The target was peroxiredoxin-6-like isoform X2 from Amphibalanus amphitrite.

Target sequence: MVVLGEIFPNFEAESTEGHIRFHDFIRGSWCILLAHPSDFTPVCTTEMGAAAKMAPALLRRGVKMACISCDPVSSHKTWIEDIRAYNGLGSGPFPFPIISDEERQLAKKLGMIDPDEPRFDNKPATARAVFIIGPDLRLKLSMLYPGTTGRNFAEIQRIMESLLVTAKHKVVTPEQWQTRRPIRRKPVSEEQAPVEEPERRNTRRAWLAKSVSWCRS

Starting nanobody, numbered sequentially along the chain: QVQLVESGGGLVQPGGSLRLSCAASGIILRDASVGWYRQAPGKQRELVARSRSEDFIIYADSVKGRFTISRDNDKSTVYLQMNSLKPEDTAVYYCNIAYRSKEYGYRELSWGQGTQVTVSS

Computed backbone of the complex, before any changes:
């Protein structure tokens, strides 16, 4: 298992963008590596849409993204079309590679085997994980979620912002820290406007565990 | 061994309807993600519709409101009802099933051989 501050493994794997040597992929950038349990599942499809929407803005700030699961590259490539359609994405290149860990070697090394997932023909399911790797190739942050809990990509954005700020400056960020939006006064009146935008509620419907159970059980 | 056989394609006038069927064998359809893709000459294959369950259905924007994916789990058959057909819908339509392999535990895909749909006057 990789701990904070250690050099992240320089694994090699096939992806939707061809062969990847992970340290070469990072190449002086930050990287958010997202592990998901299985392609073509509802929770994973919503998550990859959120990730794809974030990716262009992150790239402009020197943050690359990649995803990984134990599914083959052929599955990933077909699944990208589902992700686009469900999440209203455009037809351009998908903004990051999806990596295949068919033998579960990386999943085991990174502690991503979910003990609550039933065995499936001796190939256990994986958890939902986030790894944030710095330009120095060291692990800066990790999150490990069970398969039944979809990740909050606004939170991933928030923690990425904190890592960028604290890497650039000698500061720390407090509980619930967010990058504030400026409040813009309208020249017409002093009519009261919200001082801050309220956090948007997630409007997507939760699925019953049985609707996604093939991924969990 | 999973096998998929599409049927129901043909020639139809603009504004017409067709119903495609996909007979699946070697799989429990209830446990699978089912889909329809299409490929026009000189173009890449594209998603038309996918269903994991009644609660999770995806349609391409170009077909929303005109096409309906459904399944009969007891007959192991996937359907695509296509209404208000346009010349742009002319393509070979492929049934696709994504399922978790019992042997390998990862997502496997199976494809049918395709059925031709031609929309022309």
């Amino acid at each position: 298992m990789v701990v904070l501050g250690e050099i992240f493994p320089n694994f090699e794997a096939e992806s939707t963008e061809g062969h990847i040597r992970f340290h070469d992929f990072i190449r002086g950038s930050w990287c958010i590596l997202l592990a998901h349990p299985s392609d073509f599942t509802p929770v994973c499809t919503t998550e990859m849409g959120a990730a794809a929407k974030m990716a262009p803005a992150l790239l402009r700030r020197g943050v690359k993204m990649a995803c990984i699961s134990c599914d083959p590259v052929s599955s990933h490539k077909t699944w990208i079309e589902d992700i686009r359609a469900y999440n209203g994405l455009g037809s351009g290149p998908f903004p990051f590679p999806i990596i295949s860990d068919e033998e579960r070697q990386l999943a085991k090394k990174l502690g991503m085997i979910d003990p609550d997932e039933p065995r499936f023909d001796n190939k256990p399911a994986t958890a939902r994980a986030v790894f944030i790797i710095g330009p120095d190739l060291r692990l800066k942050l990790s999150m490990l979620y069970p398969g039944t809990t979809g990740r909050n990509f606004a939170e991933i954005q928030r923690i990425m912002e904190s890592l960028l700020v604290t890497a650039k400056h000698k500061v720390v960020t407090p509980e619930q820290w967010q990058t504030r939006r400026p409040i813009r006064r309208k020249p017409v009146s002093e009519e009261q406007a919200p001082v801050e935008e309220p956090e948007r509620r997630n409007t997507r419907r939760a699925w019953l565990a049985k609707s996604v159970s093939w991924c969990r059980s | 061994q999973v096998q998929l056989v599409e049927s129901g394609g043909g020639l139809v006038q603009p504004g017409g309807s067709l119903r495609l069927s996909c007979a699946a064998s070697g799989i429990i359809l209830r446990d699978a993600s089912v889909g329809w893709y299409r490929q026009a000459p000189g173009k890449q294959r594209e998603l038309v519709a996918r269903s994991r369950s009644e609660d999770f259905i995806i349609y391409a924007d170009s077909v929303k409101g005109r096409f309906t994916i459904s399944r009969d789990n007891d007959k192991s058959t996937v359907y695509l009802q296509m209404n208000s057909l346009k010349p742009e819908d002319t393509a070979v339509y492929y049934c696709n099933i994504a399922y978790r392999s019992k042997e390998y535990g990862y997502r496997e895909l199976s494809w049918g051989q395709g059925t031709q749909v031609t929309v022309s006057s």

All structures were computed, and every statement about binding is a prediction from a modeled interface, not a measurement.

## Mutant 1

Tyr59Met + Ser101Leu + Glu103Lys was predicted to bind more weakly than its parent, the starting nanobody. The original residues, in CDR2 and CDR3, only grazed the target, and their replacements made no lasting contact. Binder Lys102 gained packing against target Asp121, but binder Tyr106 lost target Glu102.

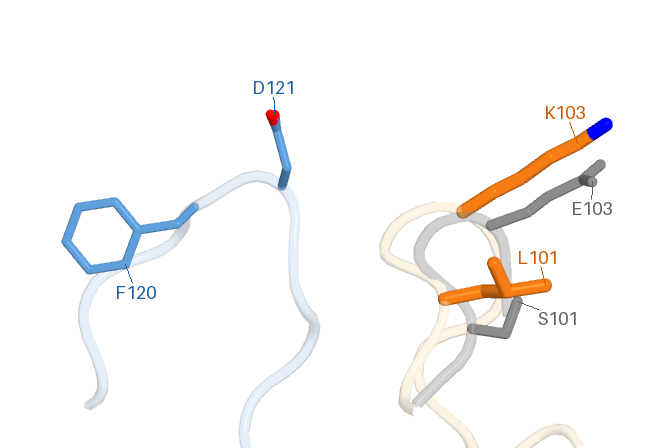
Glu103Lys and Ser101Leu with target Phe120 and Asp121, with old side chains gray, new ones orange and target residues blue. These views use one predicted model apiece and draw its polar contacts as dashes; a bond that most other predictions lack is treated as absent in the text.

## Mutant 2

Phe56Arg + Arg100Trp + Tyr106Leu was computed to be highly unfavorable, and no reliable complex emerged. In the parent, Phe56 of CDR2 rested on target Pro42, Thr45 and Tyr86. In CDR3, Arg100 met target Phe120, and Tyr106 met target Pro72 and Glu102. Removing two aromatic contacts at once may have been costly.

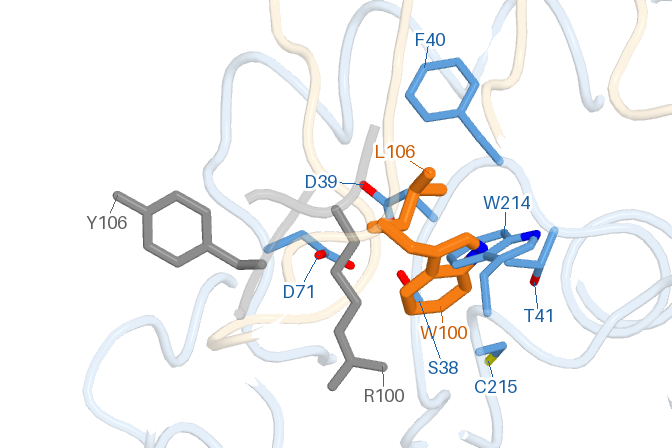
Arg100Trp and Tyr106Leu laid onto the parent's pose, with target residues including Asp39, Phe40 and Asp71.

## Mutant 3

Asp31Trp + Ile58Arg was expected to hurt greatly, and the binder's placement became uncertain. Asp31 in CDR1 had no stable contact, whereas Ile58 in CDR2 lay against target Asp82, Ala85 and Tyr86. A long, charged arginine may have suited that shallow packing poorly despite the nearby acid, though the tryptophan could also have contributed.

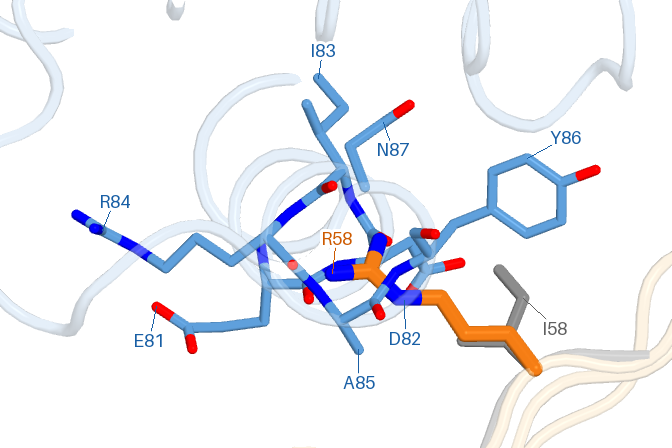
Ile58Arg laid onto the parent's pose, with target residues Glu81 to Asn87.

## Mutant 4

For Arg100Ser + Lys102Tyr, both in CDR3, the prediction was weaker binding. Serine removed a positive charge close to target Arg104 and packed against target Phe120 and Asp121. Tyr102, like the lysine before it, only brushed the target, and binder Arg107 lost its packing on target Asp71. Any relief of repulsion may have been outweighed by losing positive charge near Asp121.

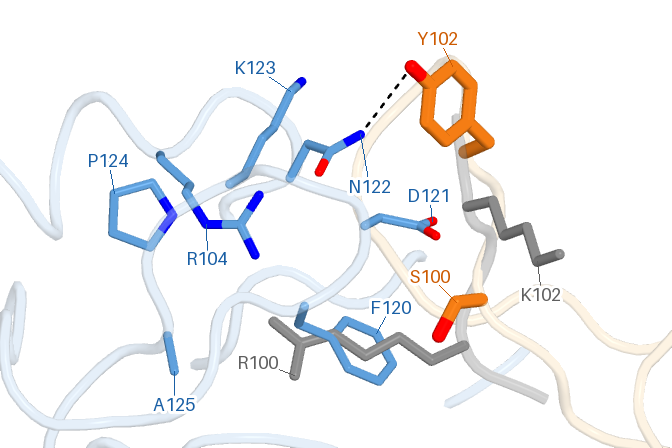
Arg100Ser and Lys102Tyr with target Arg104 and Phe120 to Ala125.

## Mutant 5

Tyr59Gln + Ser101Gly was computed to be unfavorable. Gln59 kept the tyrosine's marginal contact with target Ala85, and Gly101 lost the serine's faint contact with target Phe120. These small differences did not explain the result.

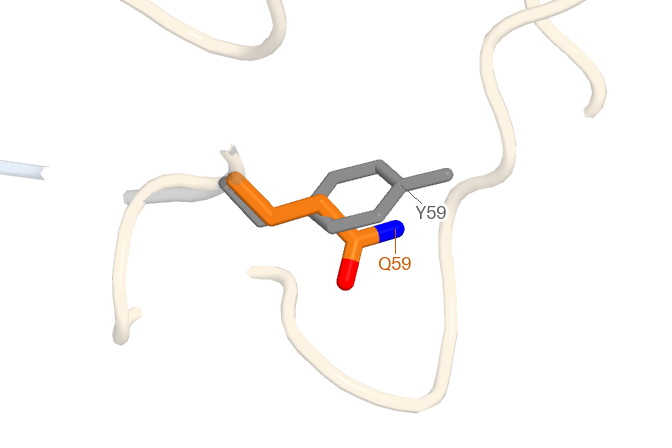
Tyr59Gln, with no target residue close enough to be drawn.

## Mutant 6

Phe56Met + Tyr104Ile was predicted to bind far more weakly and gave no dependable pose. Binder Tyr104 had only skimmed target Arg104 and Lys123, so the well-packed Phe56 was the likelier source of the loss. Flexible methionine may have been a poor substitute for a flat ring against target Pro42 and Tyr86.

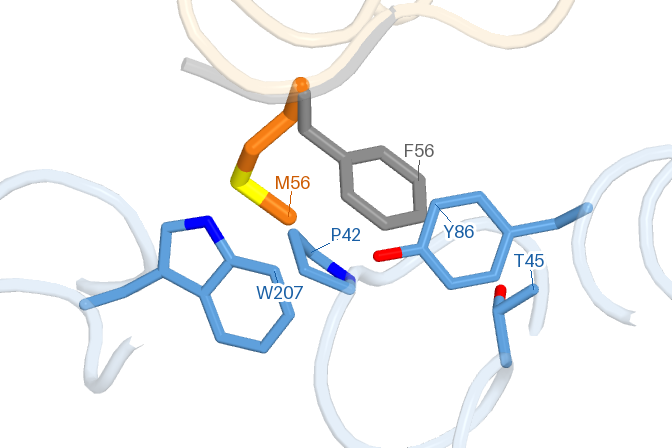
Phe56Met laid onto the parent's pose, with target Pro42, Thr45, Tyr86 and Trp207.

## Mutant 7

Phe56Ala + Ser101Phe + Gly105Val was expected to hurt severely, and the complex could not be modeled with confidence. Alanine removed the ring at 56, while phenylalanine added bulk at a peripheral site. Gly105 had hydrogen-bonded through its backbone to target Arg104, and a branched valine may have restricted that turn of CDR3.

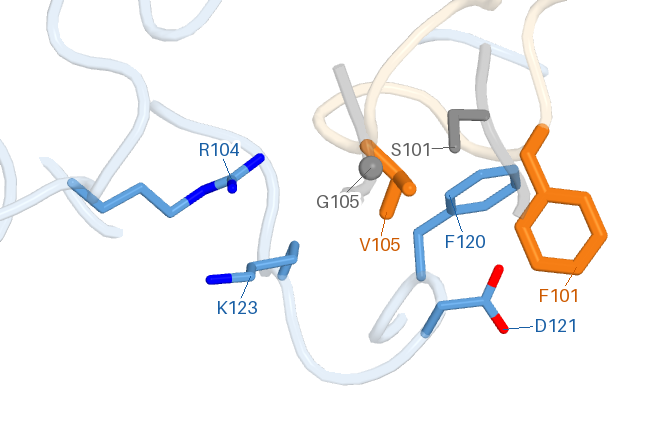
Gly105Val and Ser101Phe laid onto the parent's pose, with target Arg104, Phe120, Asp121 and Lys123.

## Mutant 8

Ser101His + Glu103Pro + Tyr104Trp was computed to be strongly unfavorable. All three replaced lightly engaged CDR3 residues, and only Trp104 gained real packing, against target Phe120 and Asp121. Meanwhile, binder Arg100 lost target Phe120, binder Gly105 lost its hydrogen bond to target Arg104, and binder Tyr106 lost target Glu102. The spread of these losses suggested a displaced loop.

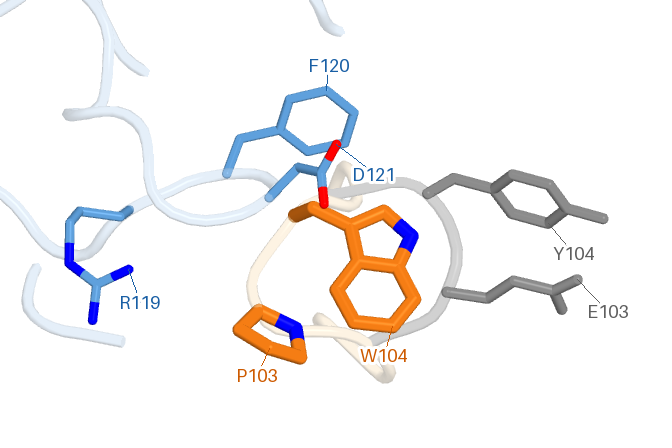
Tyr104Trp and Glu103Pro with target Arg119, Phe120 and Asp121, the parent laid onto the new pose.

## Mutant 9

Ala98Trp + Arg107Lys, both in CDR3, was predicted to bind much more weakly. Ala98 had touched only target Phe40, while Arg107 had hydrogen-bonded to target Ser38, Asp39 and Asp71 and packed on Phe40 and Ser75. Trp98 took over much of this site, and Lys107 held no stable contact. Binder Gly105 and Tyr106 also lost their contacts, suggesting that the bulky indole had crowded out the loop.

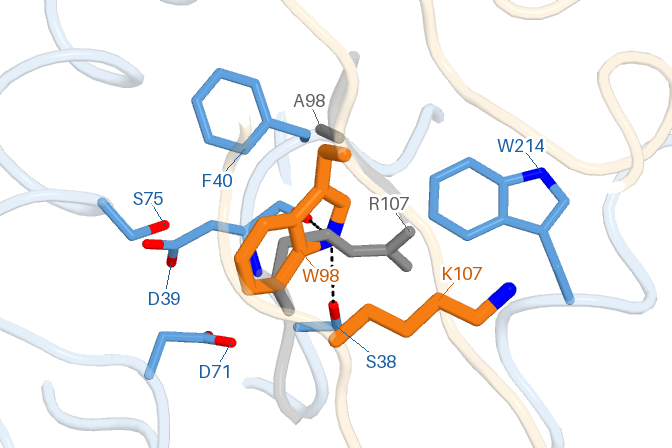
Arg107Lys and Ala98Trp with target residues including Asp39, Phe40 and Asp71, the parent laid onto the new pose.

## Mutant 10

Arg52Leu + Arg107Lys was predicted to bind more tightly and became the new parent. In CDR2, Arg52 had packed only on target Pro42, whereas leucine reached Phe40, Pro42 and Thr45, a largely nonpolar patch that plausibly preferred an uncharged side chain. Binder Phe56 shifted from target Thr45 to Thr46.

Lys107 made fewer contacts than arginine but kept the hydrogen bonds involving target Asp39 and Asp71. Leucine was thus the likelier source of the gain, though it was not isolated. Lysine's retention of the site also pointed to Trp98 as the main problem in the previous mutant.

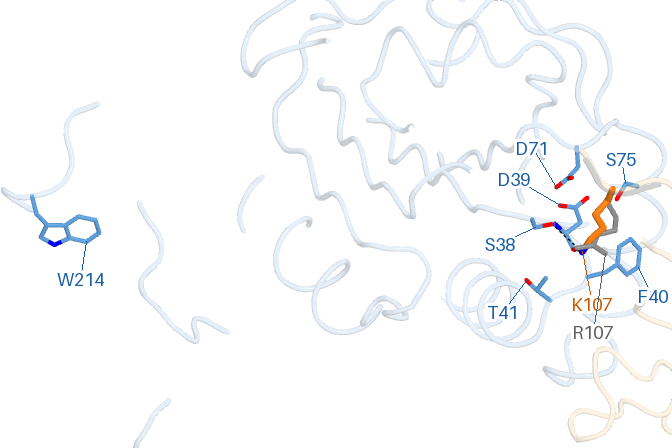
Arg107Lys with target residues including Ser38, Asp39, Phe40 and Asp71.

## Mutant 11

Ser53Leu + Ile58Met + Lys107Arg was expected to hurt. Leu53 packed on target Pro42, which serine had only grazed, and Arg107 restored a hydrogen bond to target Ser38. Met58, however, lost target Ala85 while keeping Asp82 and Tyr86. A poorer fit at 58 may have outweighed the added contacts.

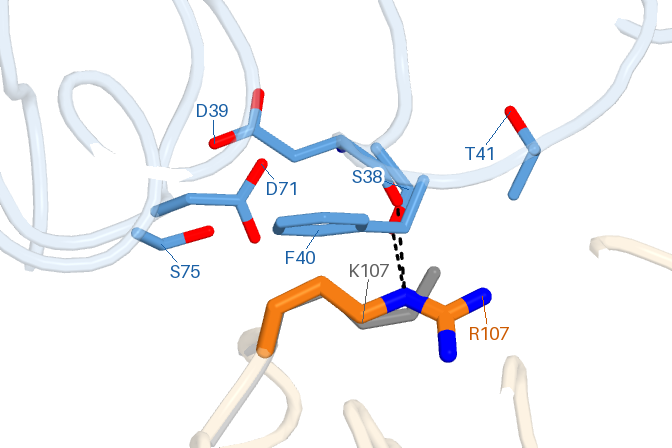
Lys107Arg with target Ser38 to Thr41, Asp71 and Ser75.

## Mutant 12

Weaker binding was predicted for Leu52Phe + Ile58Leu + Tyr106Asn. Phe52 extended the leucine's contacts to target Thr41 and Asp82, and Leu58 kept the isoleucine's partners. Asn106 traded the tyrosine's packing on target Asp71, Pro72 and Glu102 for hydrogen bonds to the target backbone at Cys70 and Glu102. Binder Leu47 lost target Glu81, and binder Gly105 lost its bond to target Arg104. The new contacts, including others to target Trp207 and Lys123, apparently did not compensate.

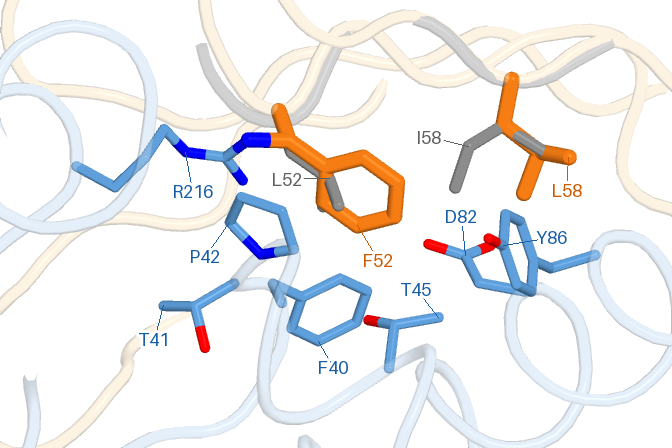
Leu52Phe and Ile58Leu with target residues including Phe40, Pro42, Asp82 and Tyr86, the parent laid onto the new pose.

## Mutant 13

Ser33Ala + Ser53Thr + Lys102Arg was computed to be favorable, and all three changes were carried forward. Arg102 formed a salt bridge with target Asp121, which lysine had scarcely reached, perhaps because the guanidinium group offered more reach and more hydrogen-bond donors. Thr53, with its extra methyl group, packed on target Pro42. Ala33 in CDR1 stayed at the edge of target Phe40, as serine had. The individual contributions were not separated.

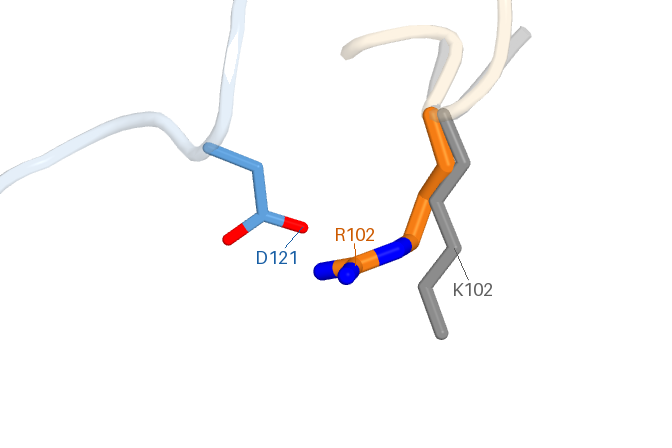
Lys102Arg with target Asp121.

## Mutant 14

Asp31Thr + Val34Pro was expected to make essentially no difference, and the parent was retained. Neither CDR1 position made lasting contact with the target before or after the changes, consistent with the neutral result.

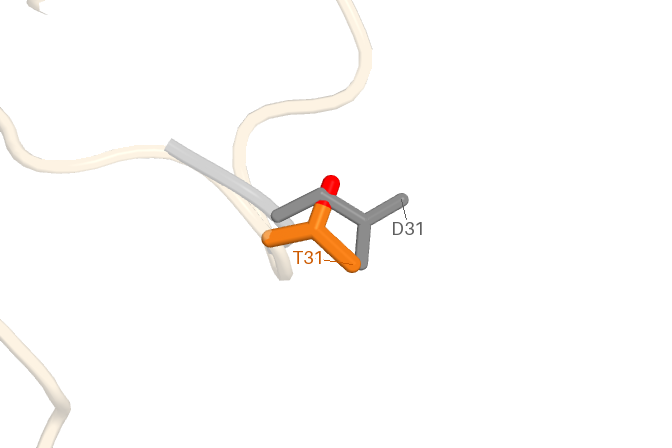
Asp31Thr, the parent laid onto the new pose, with no target residue close enough to be drawn.

## Mutant 15

Ala33Glu + Arg102Met was computed to be very unfavorable, with no trustworthy pose. Methionine could not preserve the salt bridge to target Asp121, and glutamate put a charge where alanine had bordered target Phe40. Either could have caused the loss.

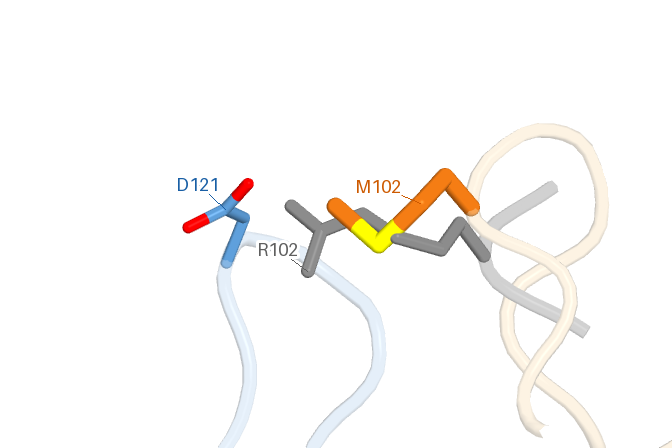
Arg102Met laid onto the parent's pose, with target Asp121.

## Final design

The best design was mutant 13, which differed from the start by Ser33Ala + Arg52Leu + Ser53Thr + Lys102Arg + Arg107Lys. It had a confidently modeled interface and was predicted to bind far more tightly than the starting nanobody.

Final sequence: QVQLVESGGGLVQPGGSLRLSCAASGIILRDAAVGWYRQAPGKQRELVARSLTEDFIIYADSVKGRFTISRDNDKSTVYLQMNSLKPEDTAVYYCNIAYRSREYGYKELSWGQGTQVTVSS

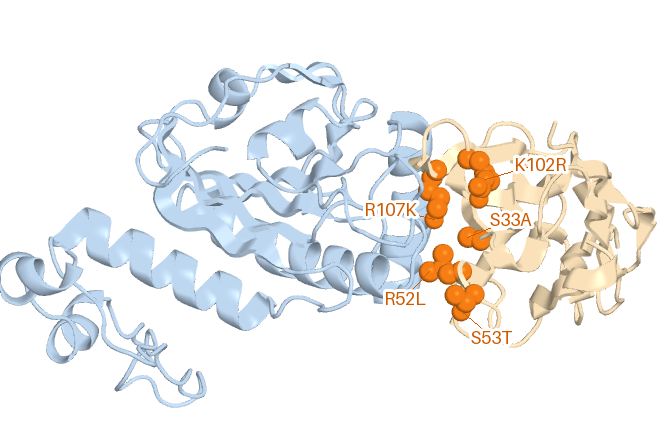
The final complex, with the target pale blue, the binder pale orange and side chains that differ from the start as orange spheres.

## Preferences of the target

The predictions favored largely nonpolar CDR2 packing on the target surface spanning Phe40, Pro42, Thr45, Thr46, Ala85 and Tyr86. This meant leucine at binder position 52, threonine at 53, phenylalanine at 56 and isoleucine at 58. Binder Arg50 added a salt bridge to target Asp82, while framework Tyr37, Leu47 and Trp111 covered the target helix from Thr78 to Asp82.

In CDR3, they favored a small residue at 98 against target Phe40, arginine at 102 to pair with target Asp121, glycine at 105 for the backbone bond to target Arg104, and tyrosine at 106 against target Pro72. Position 107 suited a long, basic side chain near target Asp39 and Asp71, and binder Leu109 packed on target Phe40, Ser75 and Thr78.

Changes to avoid included replacing binder Phe56, Ile58 or Tyr106, adding bulk at 98, removing the positive charge at 102, placing an acid at 33, and disturbing the loop at 101 and 103 to 105. Because changes were always combined, each of these preferences remained an inference. Added contacts were repeatedly not enough to improve predicted binding when established ones were lost.